# Tuning an antibody against ribosomal protein uL29

The target is large ribosomal subunit protein uL29 from Metallosphaera tengchongensis: MKSRDHHRGRRAVSKLSKELRNKSDEELKKRLEELEADLIKNRAEARMGTLKNTSLIRNKRKEVAKILTIMGERKRSKRQST

The starting binder is an antibody Fv: VH: EVQLQQSGAELVKPGASVKLSCKASGYTNDFVLMHWVKQRPGRGLEWIGRIYTGFDITKYNEKFKSKATLTVDKPSSTAYMQLSSLTSEDSAVYYCARDSILWDFARNYWGQGTTLTVSS VL: QAVVTQESALTTSPGETVTLTCRSSTGADLGDGLFNWVQEKPDHLFTGLIGGDSSRTPGVPARFSGSLIGNKAALTITGAQTEDEAIYFCALWQDNRWVFGGGTKLTVL

Computed backbone of the complex, before any changes:
Amino acid sequence: MKSRDHHRGRRAVSKLSKELRNKSDEELKKRLEELEADLIKNRAEARMGTLKNTSLIRNKRKEVAKILTIMGERKRSKRQST
Amino acid sequence: EVQLQQSGAELVKPGASVKLSCKASGYTNDFVLMHWVKQRPGRGLEWIGRIYTGFDITKYNEKFKSKATLTVDKPSSTAYMQLSSLTSEDSAVYYCARDSILWDFARNYWGQGTTLTVSS
Amino acid sequence: QAVVTQESALTTSPGETVTLTCRSSTGADLGDGLFNWVQEKPDHLFTGLIGGDSSRTPGVPARFSGSLIGNKAALTITGAQTEDEAIYFCALWQDNRWVFGGGTKLTVL
């Protein structure tokens, strides 16, 4: 096995960052909608006490923040190029 | 404290367009969603859509997708809603409501409403 | 299309506990959804009360609480006060949109 297990957290963050930056604005908007739907469900599950992995909400909020950061960077670059 | 100031009442003719504004002031940070809501007498409340206040990333109630266009101007902290091809059915009070807590809508601050009258 | 149903009117007295309810006409499992509660007072004064995770909006008195009772969302006012006389709307997230109930007129006499 490659060093995946010893650096799972770092590799997962790096892989996610690479995957998101390779996505188009349309793909990122679609992913953002999926995350919103997931967060609504996860919040309802947490209210009912059925959410086993409480880090899911935090991790999904982090992904949303990263998507918005990437899209904000692209919007500023497009504005300057025009 | 967050405060939302909406633009003044509008009287317009059928077929025209109008652009309503909602300016946020006070403490603001992080991601926020701005919702728009329609109220007609005897008809209750209808959710029009929402927009991320830092970006033009929108979600619309399908009923309003061809009627309303949501935008934001981040430097002025102002959200806008343009309503097109106005008819008497668009006469209503329109509210903006700010959601400062991501995805669970726990913090709803409402503007004072803008009355739109469409009359010929 | 889902319709959100609330009591049309309720009457209570100062100091009493009153519970307003909200449900979807589809009978969907409400544990998968989020509910917001908002208060409308005269001259279109809207105040958010309870968020989808049942937390109170800052500044909302502690007598307001949100919960899930069976398949209904509930807003409970413990020790109602005369200034609580208002119209109360709930909103459900269903079918990729917020759906408002018709509102409950609460009278405090």
């Amino acid at each position: 096995m490659k060093s995946r297990d010893h650096h799972r957290g770092r590799r997962a963050v790096s892989k996610l960052s690479k995957e998101l930056r390779n996505k188009s604005d349309e793909e990122l908007k679609k992913r953002l909608e999926e995350l919103e739907a997931d967060l609504i469900k996860n919040r309802a599950e947490a209210r009912m006490g059925t959410l086993k992995n409480t880090s899911l909400i935090r991790n999904k909020r982090k992904e949303v923040a990263k998507i918005l950061t990437i899209m904000g960077e692209r919007k500023r670059s497009k504005r300057q190029s025009t | 404290e967050v405060q939302l100031q909406q633009s003044g009442a509008e009287l317009v003719k059928p077929g025209a367009s109008v652009k309503l504004s909602c300016k946020a002031s006070g403490y603001t940070n992080d991601f926020v969603l701005m919702h728009w809501v329609k109220q007609r007498p005897g008809r209750g409340l209808e959710w029009i859509g929402r927009i991320y206040t830092g970006f033009d990333i929108t979600k619309y109630n399908e009923k309003f997708k061809s009627k309303a266009t949501l935008t934001v101007d981040k430097p002025s902290s102002t959200a806008y809603m343009q309503l097109s091809s106005l008819t008497s059915e668009d006469s209503a009070v329109y509210y903006c409501a700010r959601d400062s807590i991501l995805w669970d809508f726990a913090r709803n601050y409402w503007g004072q409403g803008t009355t739109l009258t469409v009359s010929s | 299309q889902a319709v959100v149903t609330q009591e049309s009117a309720l009457t209570t007295s100062p100091g009493e506990t009153v519970t307003l309810t909200c449900r979807s006409s589809t009978g969907a499992d409400l544990g998968d959804g989020l509910f917001n509660w908002v208060q409308e007072k005269p001259d279109h004064l809207f105040t958010g009360l309870i968020g989808g995770d049942s937390s109170r909006t800052p500044g909302v008195p502690a007598r307001f609480s949100g919960s899930l009772i069976g398949n209904k969302a509930a807003l409970t006012i413990t020790g109602a006060q005369t200034e609580d006389e208002a119209i109360y709307f709930c909103a459900l997230w269903q079918d990729n949109r917020w759906v408002f109930g018709g509102g409950t007129k609460l009278t405090v006499l």

HC and LC mark the binder's heavy and light chains, each numbered sequentially, and residues without a chain label belong to the target. All structures and changes in binding described here are computed predictions, not measurements.

The site spans two helical stretches, K29 to M48 and R61 to K75. At the start, HC R50 and HC Y52 engage E36, while HC F31, HC Y52 and HC F55 gather around L68. HC I57 lies against L32 and M71, and HC W103 reaches E36, L39 and R61. LC L34 and LC W93 cover I40.

Each round applies swaps to the parent sequence, meaning the best design so far.

## Round 1

Q: True or false: LC L34I/S54A boosts predicted affinity.

A: False; predicted affinity stays about level. In CDR-L1, LC I34 keeps the leucine's contacts with I40 and A44 but loses R43. In CDR-L2, LC A54 rests against R47, which the serine only grazes. These small changes may cancel, or neither may matter much. The parent sequence stays.

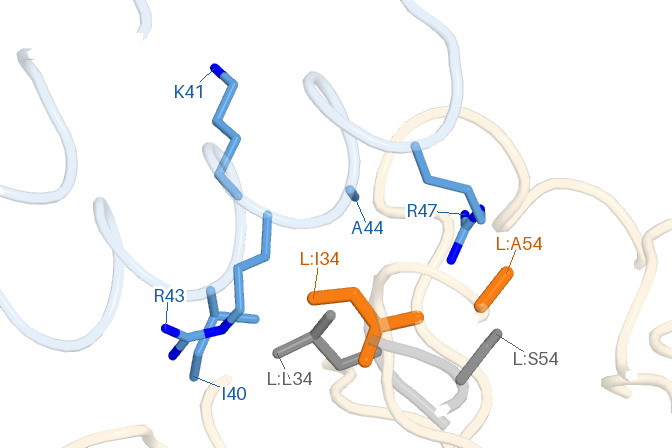
LC L34I/S54A beside target I40, K41, R43, A44 and R47, with old side chains gray, new ones orange and target residues blue. Dashes in these pictures mark polar contacts in a single prediction; the text goes by what most predictions agree on, which may be fewer bonds.

## Round 2

Q: Does the HC F31W/R50V variant still hold onto the target as well as before?

A: No, it is predicted to hold on less well. In the parent sequence, HC F31 of CDR-H1 lies on A65 and L68, and HC R50 of CDR-H2 forms a salt bridge with E36. The variant cannot be placed reliably. Valine cannot supply that charge, and tryptophan may be too bulky, so either could be responsible. Both are dropped.

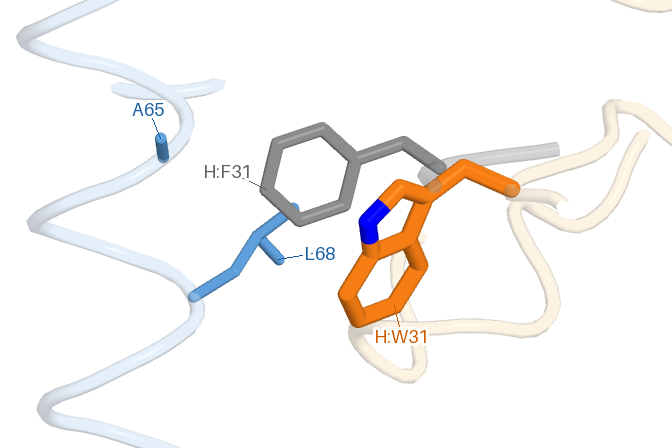
HC F31W near A65 and L68, with the variant laid onto the earlier pose.

## Round 3

Q: Before HC K59Y with LC G31P/D53Y goes on an order sheet, does it hurt predicted binding?

A: No, it is essentially neutral in the prediction. HC Y59, in CDR-H2, trades a faint contact with E36 for packing on K29, L32 and E33 and a hydrogen bond to the K29 backbone. LC Y53 settles on A44 and M48, while LC P31 loses the glycine's slight touch there. The binder also shifts, gaining a salt bridge from HC D56 to R79 but losing packing on E36, G72 and, from HC I57, L32. Gains and losses seem to balance, and nothing is kept.

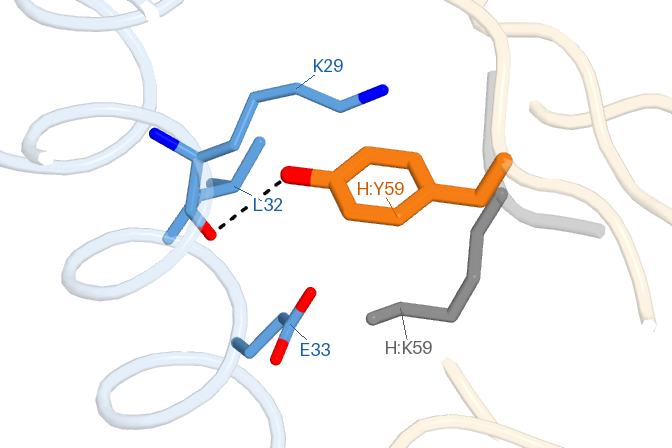
HC K59Y beside K29, L32 and E33, with the old binder laid onto the new pose.

## Round 4

Q: Following LC L34Y/W93A, how does the binder compare with the parent sequence?

A: It is predicted to bind worse. Both original side chains touch I40, and the variant has no dependable pose. Alanine removes the CDR-L3 ring from this hydrophobic spot, while tyrosine may crowd the surface around R43 and A44. Their effects cannot be separated, and both are discarded.

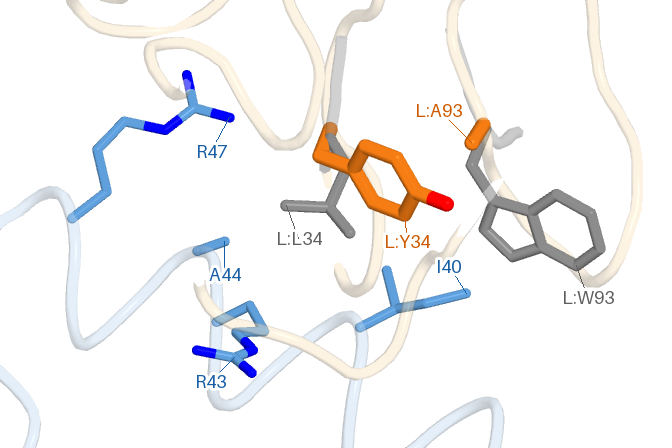
LC L34Y/W93A near I40, R43, A44 and R47, with the variant laid onto the earlier pose.

## Round 5

Q: In which direction does LC S54M/W93Y shift predicted affinity?

A: Upward; affinity likely rises. LC Y93 keeps an aromatic ring on I40, and LC M54 lies against R47, whose long side chain offers nonpolar surface. The pose moves, adding backbone hydrogen bonds between HC D56 and K75 and between LC D53 and R47, while HC F55 trades G72 for T69. Some packing on L32 and R43 is lost. Since alanine at LC 54 also reaches R47 without a gain in round 1, the new seating may matter more than that contact. Both swaps enter the parent sequence.

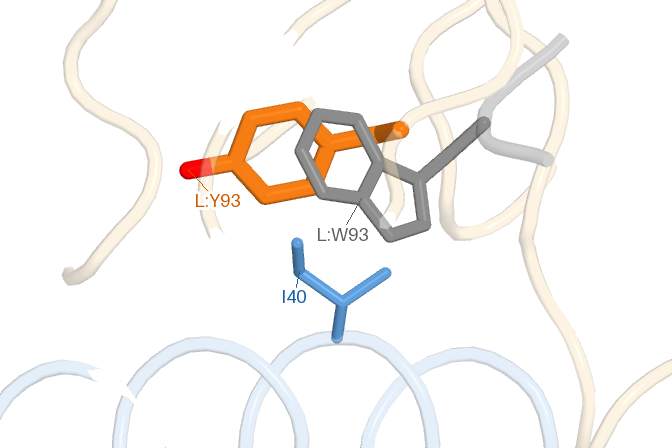
LC W93Y beside I40.

## Round 6

Q: What is the binding verdict on HC I57Y/F105L?

A: Unfavorable: much weaker predicted binding. In the parent sequence, HC I57 fits against L68 and M71, and HC F105 of CDR-H3 contacts I40. No trustworthy pose emerges for the variant. Enlarging one side chain and shrinking the other plausibly spoils the fit at one or both hydrophobic patches. Neither swap is kept.

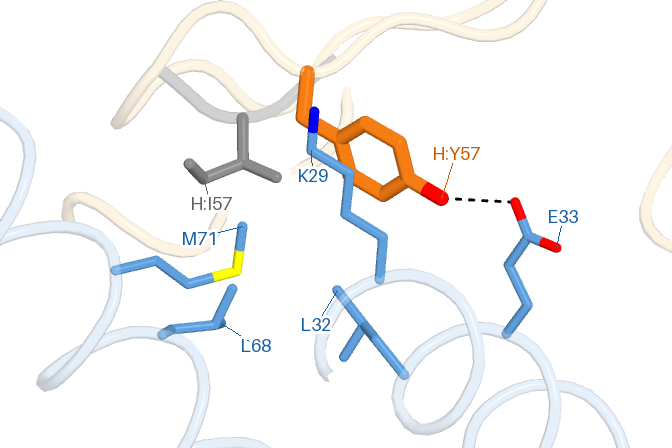
HC I57Y near K29, L32, E33, L68 and M71.

## Round 7

Q: True or false: HC Y52R/F55P strengthens predicted binding.

A: False; predicted affinity falls sharply. HC Y52 hydrogen-bonds to E36 and packs on L32, E36 and L68, while HC F55 covers L68 and T69. Without these CDR-H2 rings, the pose becomes uncertain. Arginine could pair with E36 but is a poor match for leucines, and proline may distort the loop. The parent sequence stands.

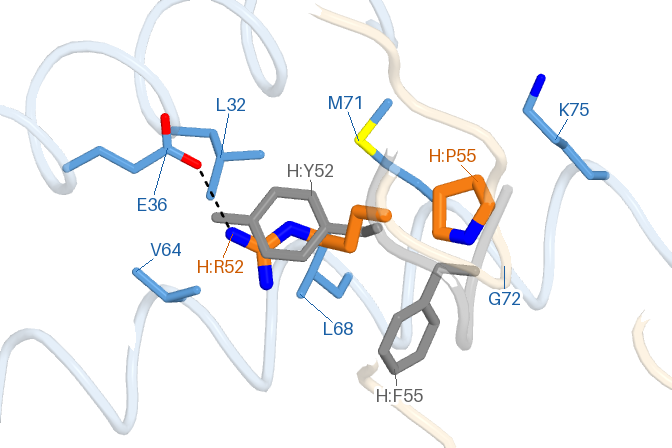
HC Y52R/F55P near L32, E36, V64, L68, M71, G72 and K75.

## Round 8

Q: With HC D30R and LC T57L, does the binder hold on as well as before?

A: Yes, and it is predicted to hold even better. Neither original residue makes a lasting target contact. HC R30, in CDR-H1, only brushes T69, and LC L57 stays clear of the target. The contacts do not explain the gain. Both swaps are carried forward.

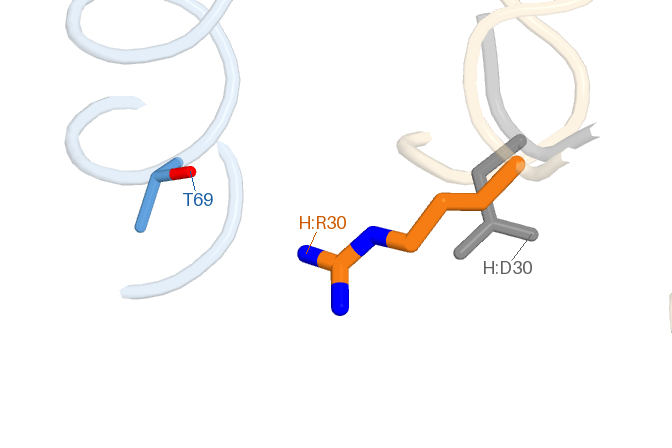
HC D30R beside T69.

## Round 9

Q: Does LC G33E/L34F hurt predicted binding?

A: Yes, predicted binding suffers. LC L34 now sits on I40 and K41, whereas LC F34 leaves I40 for K41, A44 and M48. LC 33 has no stable contact as either residue, though replacing glycine could strain CDR-L1. With rounds 1 and 4, this suggests that LC 34 suits an aliphatic side chain better than a ring, although none of these swaps is tested alone. Both are dropped.

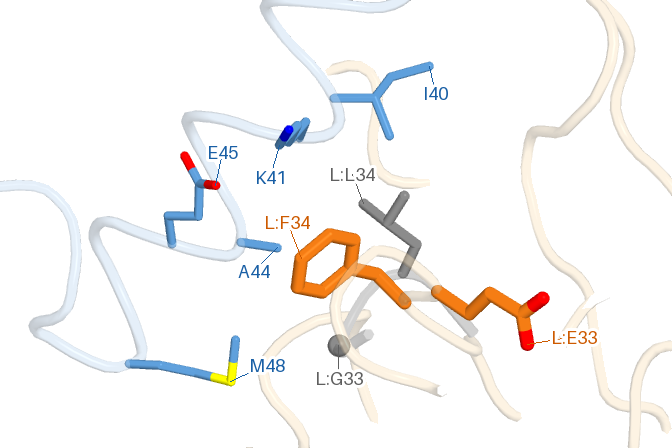
LC G33E/L34F near I40, K41, A44, E45 and M48.

## Round 10

Q: After HC F31Y and LC D32L/F35A, how does the binder compare with the parent sequence?

A: It is predicted to bind better. HC Y31 preserves the packing on A65 and L68. LC L32 reaches M48, a good hydrophobic match where the aspartate has no lasting contact. LC 35 stays off the target before and after. The M48 contact is a plausible contributor, but the credit cannot be divided. All three swaps join the parent sequence.

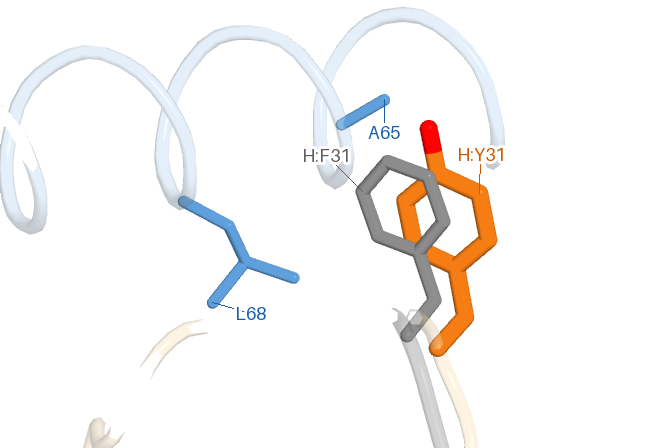
HC F31Y beside A65 and L68.

## Round 11

Q: Which way does HC L33Y/G54Y move predicted affinity?

A: Downward; affinity likely drops a long way. HC Y33, in CDR-H1, turns a slight touch on E36 into a hydrogen bond. HC Y54, in CDR-H2, skims G72, K75 and R76, where glycine has no steady contact. However, HC Y31 loses A65, HC Y52 loses its packing on E36, and HC F55 moves from T69 to G72. The added bulk may displace well-placed neighbors, costing more than the new bond provides. The pair is rejected.

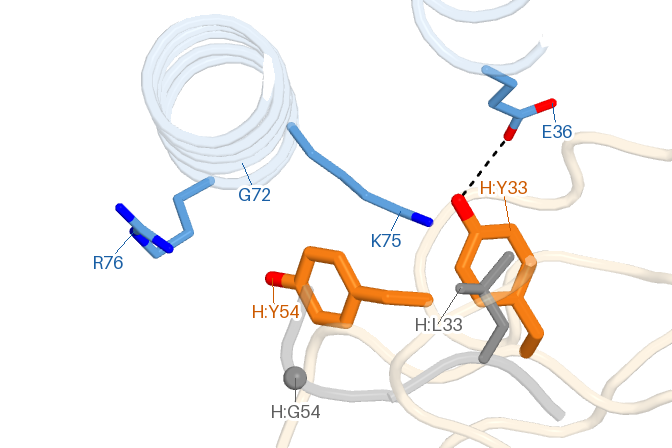
HC L33Y/G54Y near E36, G72, K75 and R76.

## Round 12

Q: What is the verdict on HC F55T/R107V?

A: Unfavorable: weaker predicted binding. The smaller HC T55 keeps L68 but not T69. HC V107 removes a CDR-H3 positive charge near R47, which should ease repulsion, but makes no lasting contact. The pose shifts, breaking the HC D56 hydrogen bond to K75 and the HC K59 salt bridge to E36. New contacts at K29, R43 and A44 apparently do not compensate. The parent sequence is unchanged.

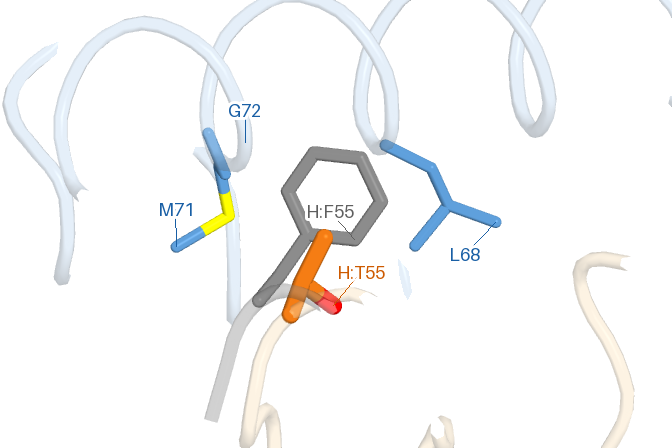
HC F55T near L68, M71 and G72, with the old binder laid onto the new pose.

## Round 13

Q: True or false: HC Y52L/D56G with LC D53T raises predicted affinity.

A: False; predicted affinity drops steeply. HC L52 has no hydroxyl for E36 and only grazes L32 and L68. HC G56 gives up the salt bridges to K75 and R79 and the backbone bond to K75. LC T53 loses the aspartate's packing on A44 and R47. The binder shifts, pulling HC I57 off L68 and M71. Each swap removes contacts, so any could contribute, and none is kept.

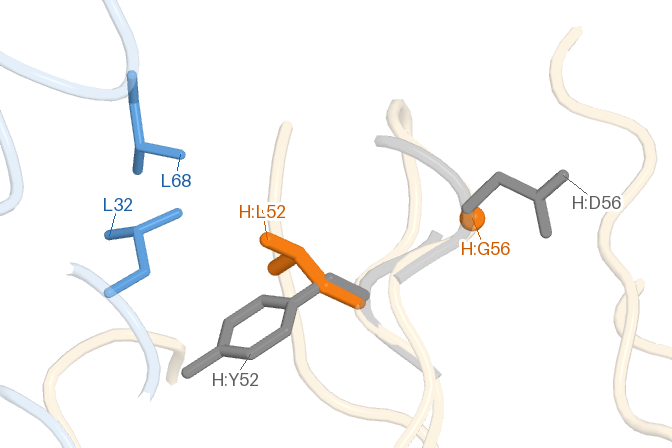
HC Y52L/D56G near L32 and L68, with the old binder laid onto the new pose.

## Round 14

Q: Does the HC G54Y/L102E variant grip the target as well as before?

A: Yes, and even better, according to the prediction. In CDR-H3, HC L102 only skims E36, L39, I40 and R43, whereas HC E102 forms salt bridges with R43 and R47 and a backbone hydrogen bond to R47. HC D104 also pairs with R47, and HC Y31 exchanges L68 for R61. HC Y54 has no steady contact, so charge pairing is the likelier source of the gain. Its presence here also makes HC L33Y the stronger suspect in round 11. Both swaps are kept.

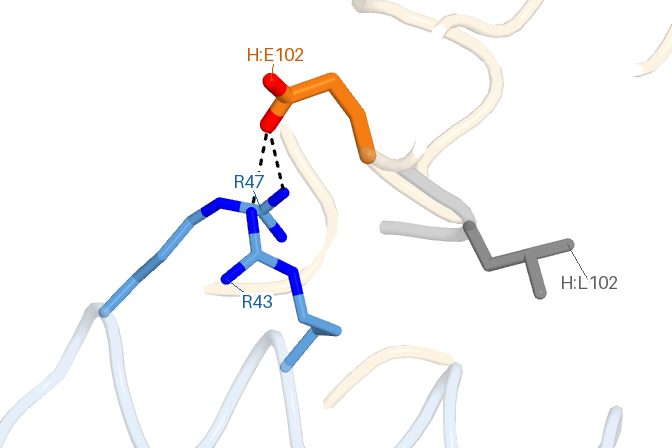
HC L102E beside R43 and R47, with the old binder laid onto the new pose.

## Round 15

Q: Does HC Y52L/E102L damage predicted binding?

A: Yes, predicted binding suffers badly. HC L52 again loses the hydrogen bond to E36, and HC L102 gives up R43 and R47 for a faint touch on V64. The pose shifts, taking HC Y31 off R61 and A65 and bringing HC R30 near the like-charged R76. Losing polar anchors at both positions probably explains the drop. The parent sequence stays.

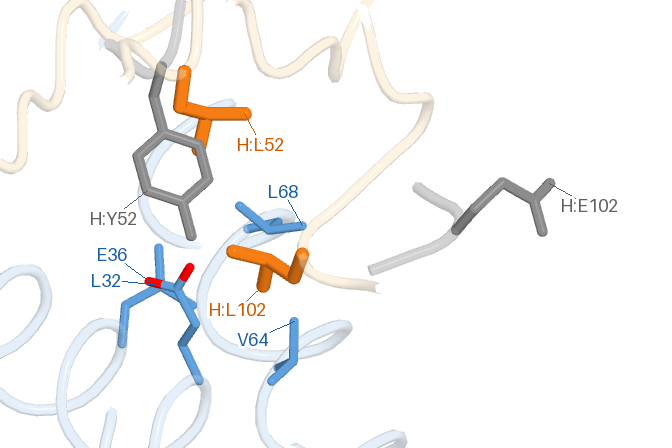
HC Y52L/E102L near L32, E36, V64 and L68, with the old binder laid onto the new pose.

## The best design

The round 14 design is the best overall, carrying HC D30R/F31Y/G54Y/L102E and LC D32L/F35A/S54M/T57L/W93Y. It is predicted to bind far better than the starting antibody, with a confidently modelled interface.

Its sequence is: VH: EVQLQQSGAELVKPGASVKLSCKASGYTNRYVLMHWVKQRPGRGLEWIGRIYTYFDITKYNEKFKSKATLTVDKPSSTAYMQLSSLTSEDSAVYYCARDSIEWDFARNYWGQGTTLTVSS VL: QAVVTQESALTTSPGETVTLTCRSSTGADLGLGLANWVQEKPDHLFTGLIGGDMSRLPGVPARFSGSLIGNKAALTITGAQTEDEAIYFCALYQDNRWVFGGGTKLTVL

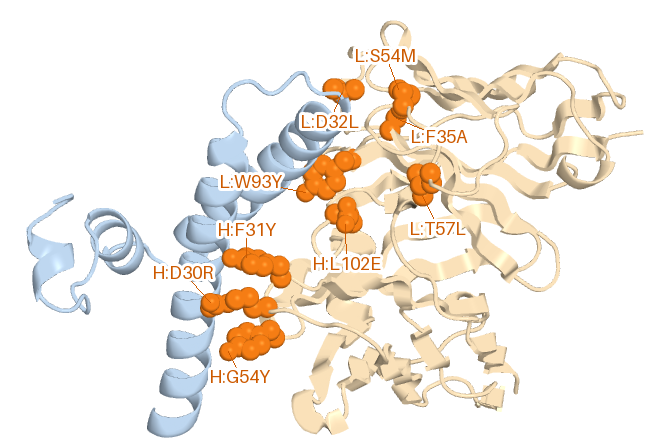
The whole final complex, with the target pale blue, the binder pale orange and side chains that differ from the start as orange spheres.

## What this target wants

The predictions favor matching the site's charges. E36 takes a hydrogen bond from HC Y52 and salt bridges from HC R50 and HC K59. The basic residues suit acidic partners: HC E102 for R43 and R47, HC D104 for R47, and HC D56 for K75.

The favored design also covers the hydrophobic patches. Aromatic HC Y31 and HC F55 join aliphatic HC I57 across A65, L68, T69 and M71. HC W103, LC Y93 and LC W98 surround I40, and LC L32 covers M48.

The predictions argue most consistently against replacing HC Y52, since every variant that does so fares far worse. They also discourage losing the ring at HC 55 or LC 93, removing those paired charges, and putting rings at HC 33, HC 57 or LC 34. Because swaps always come in groups, each of these preferences is an inference.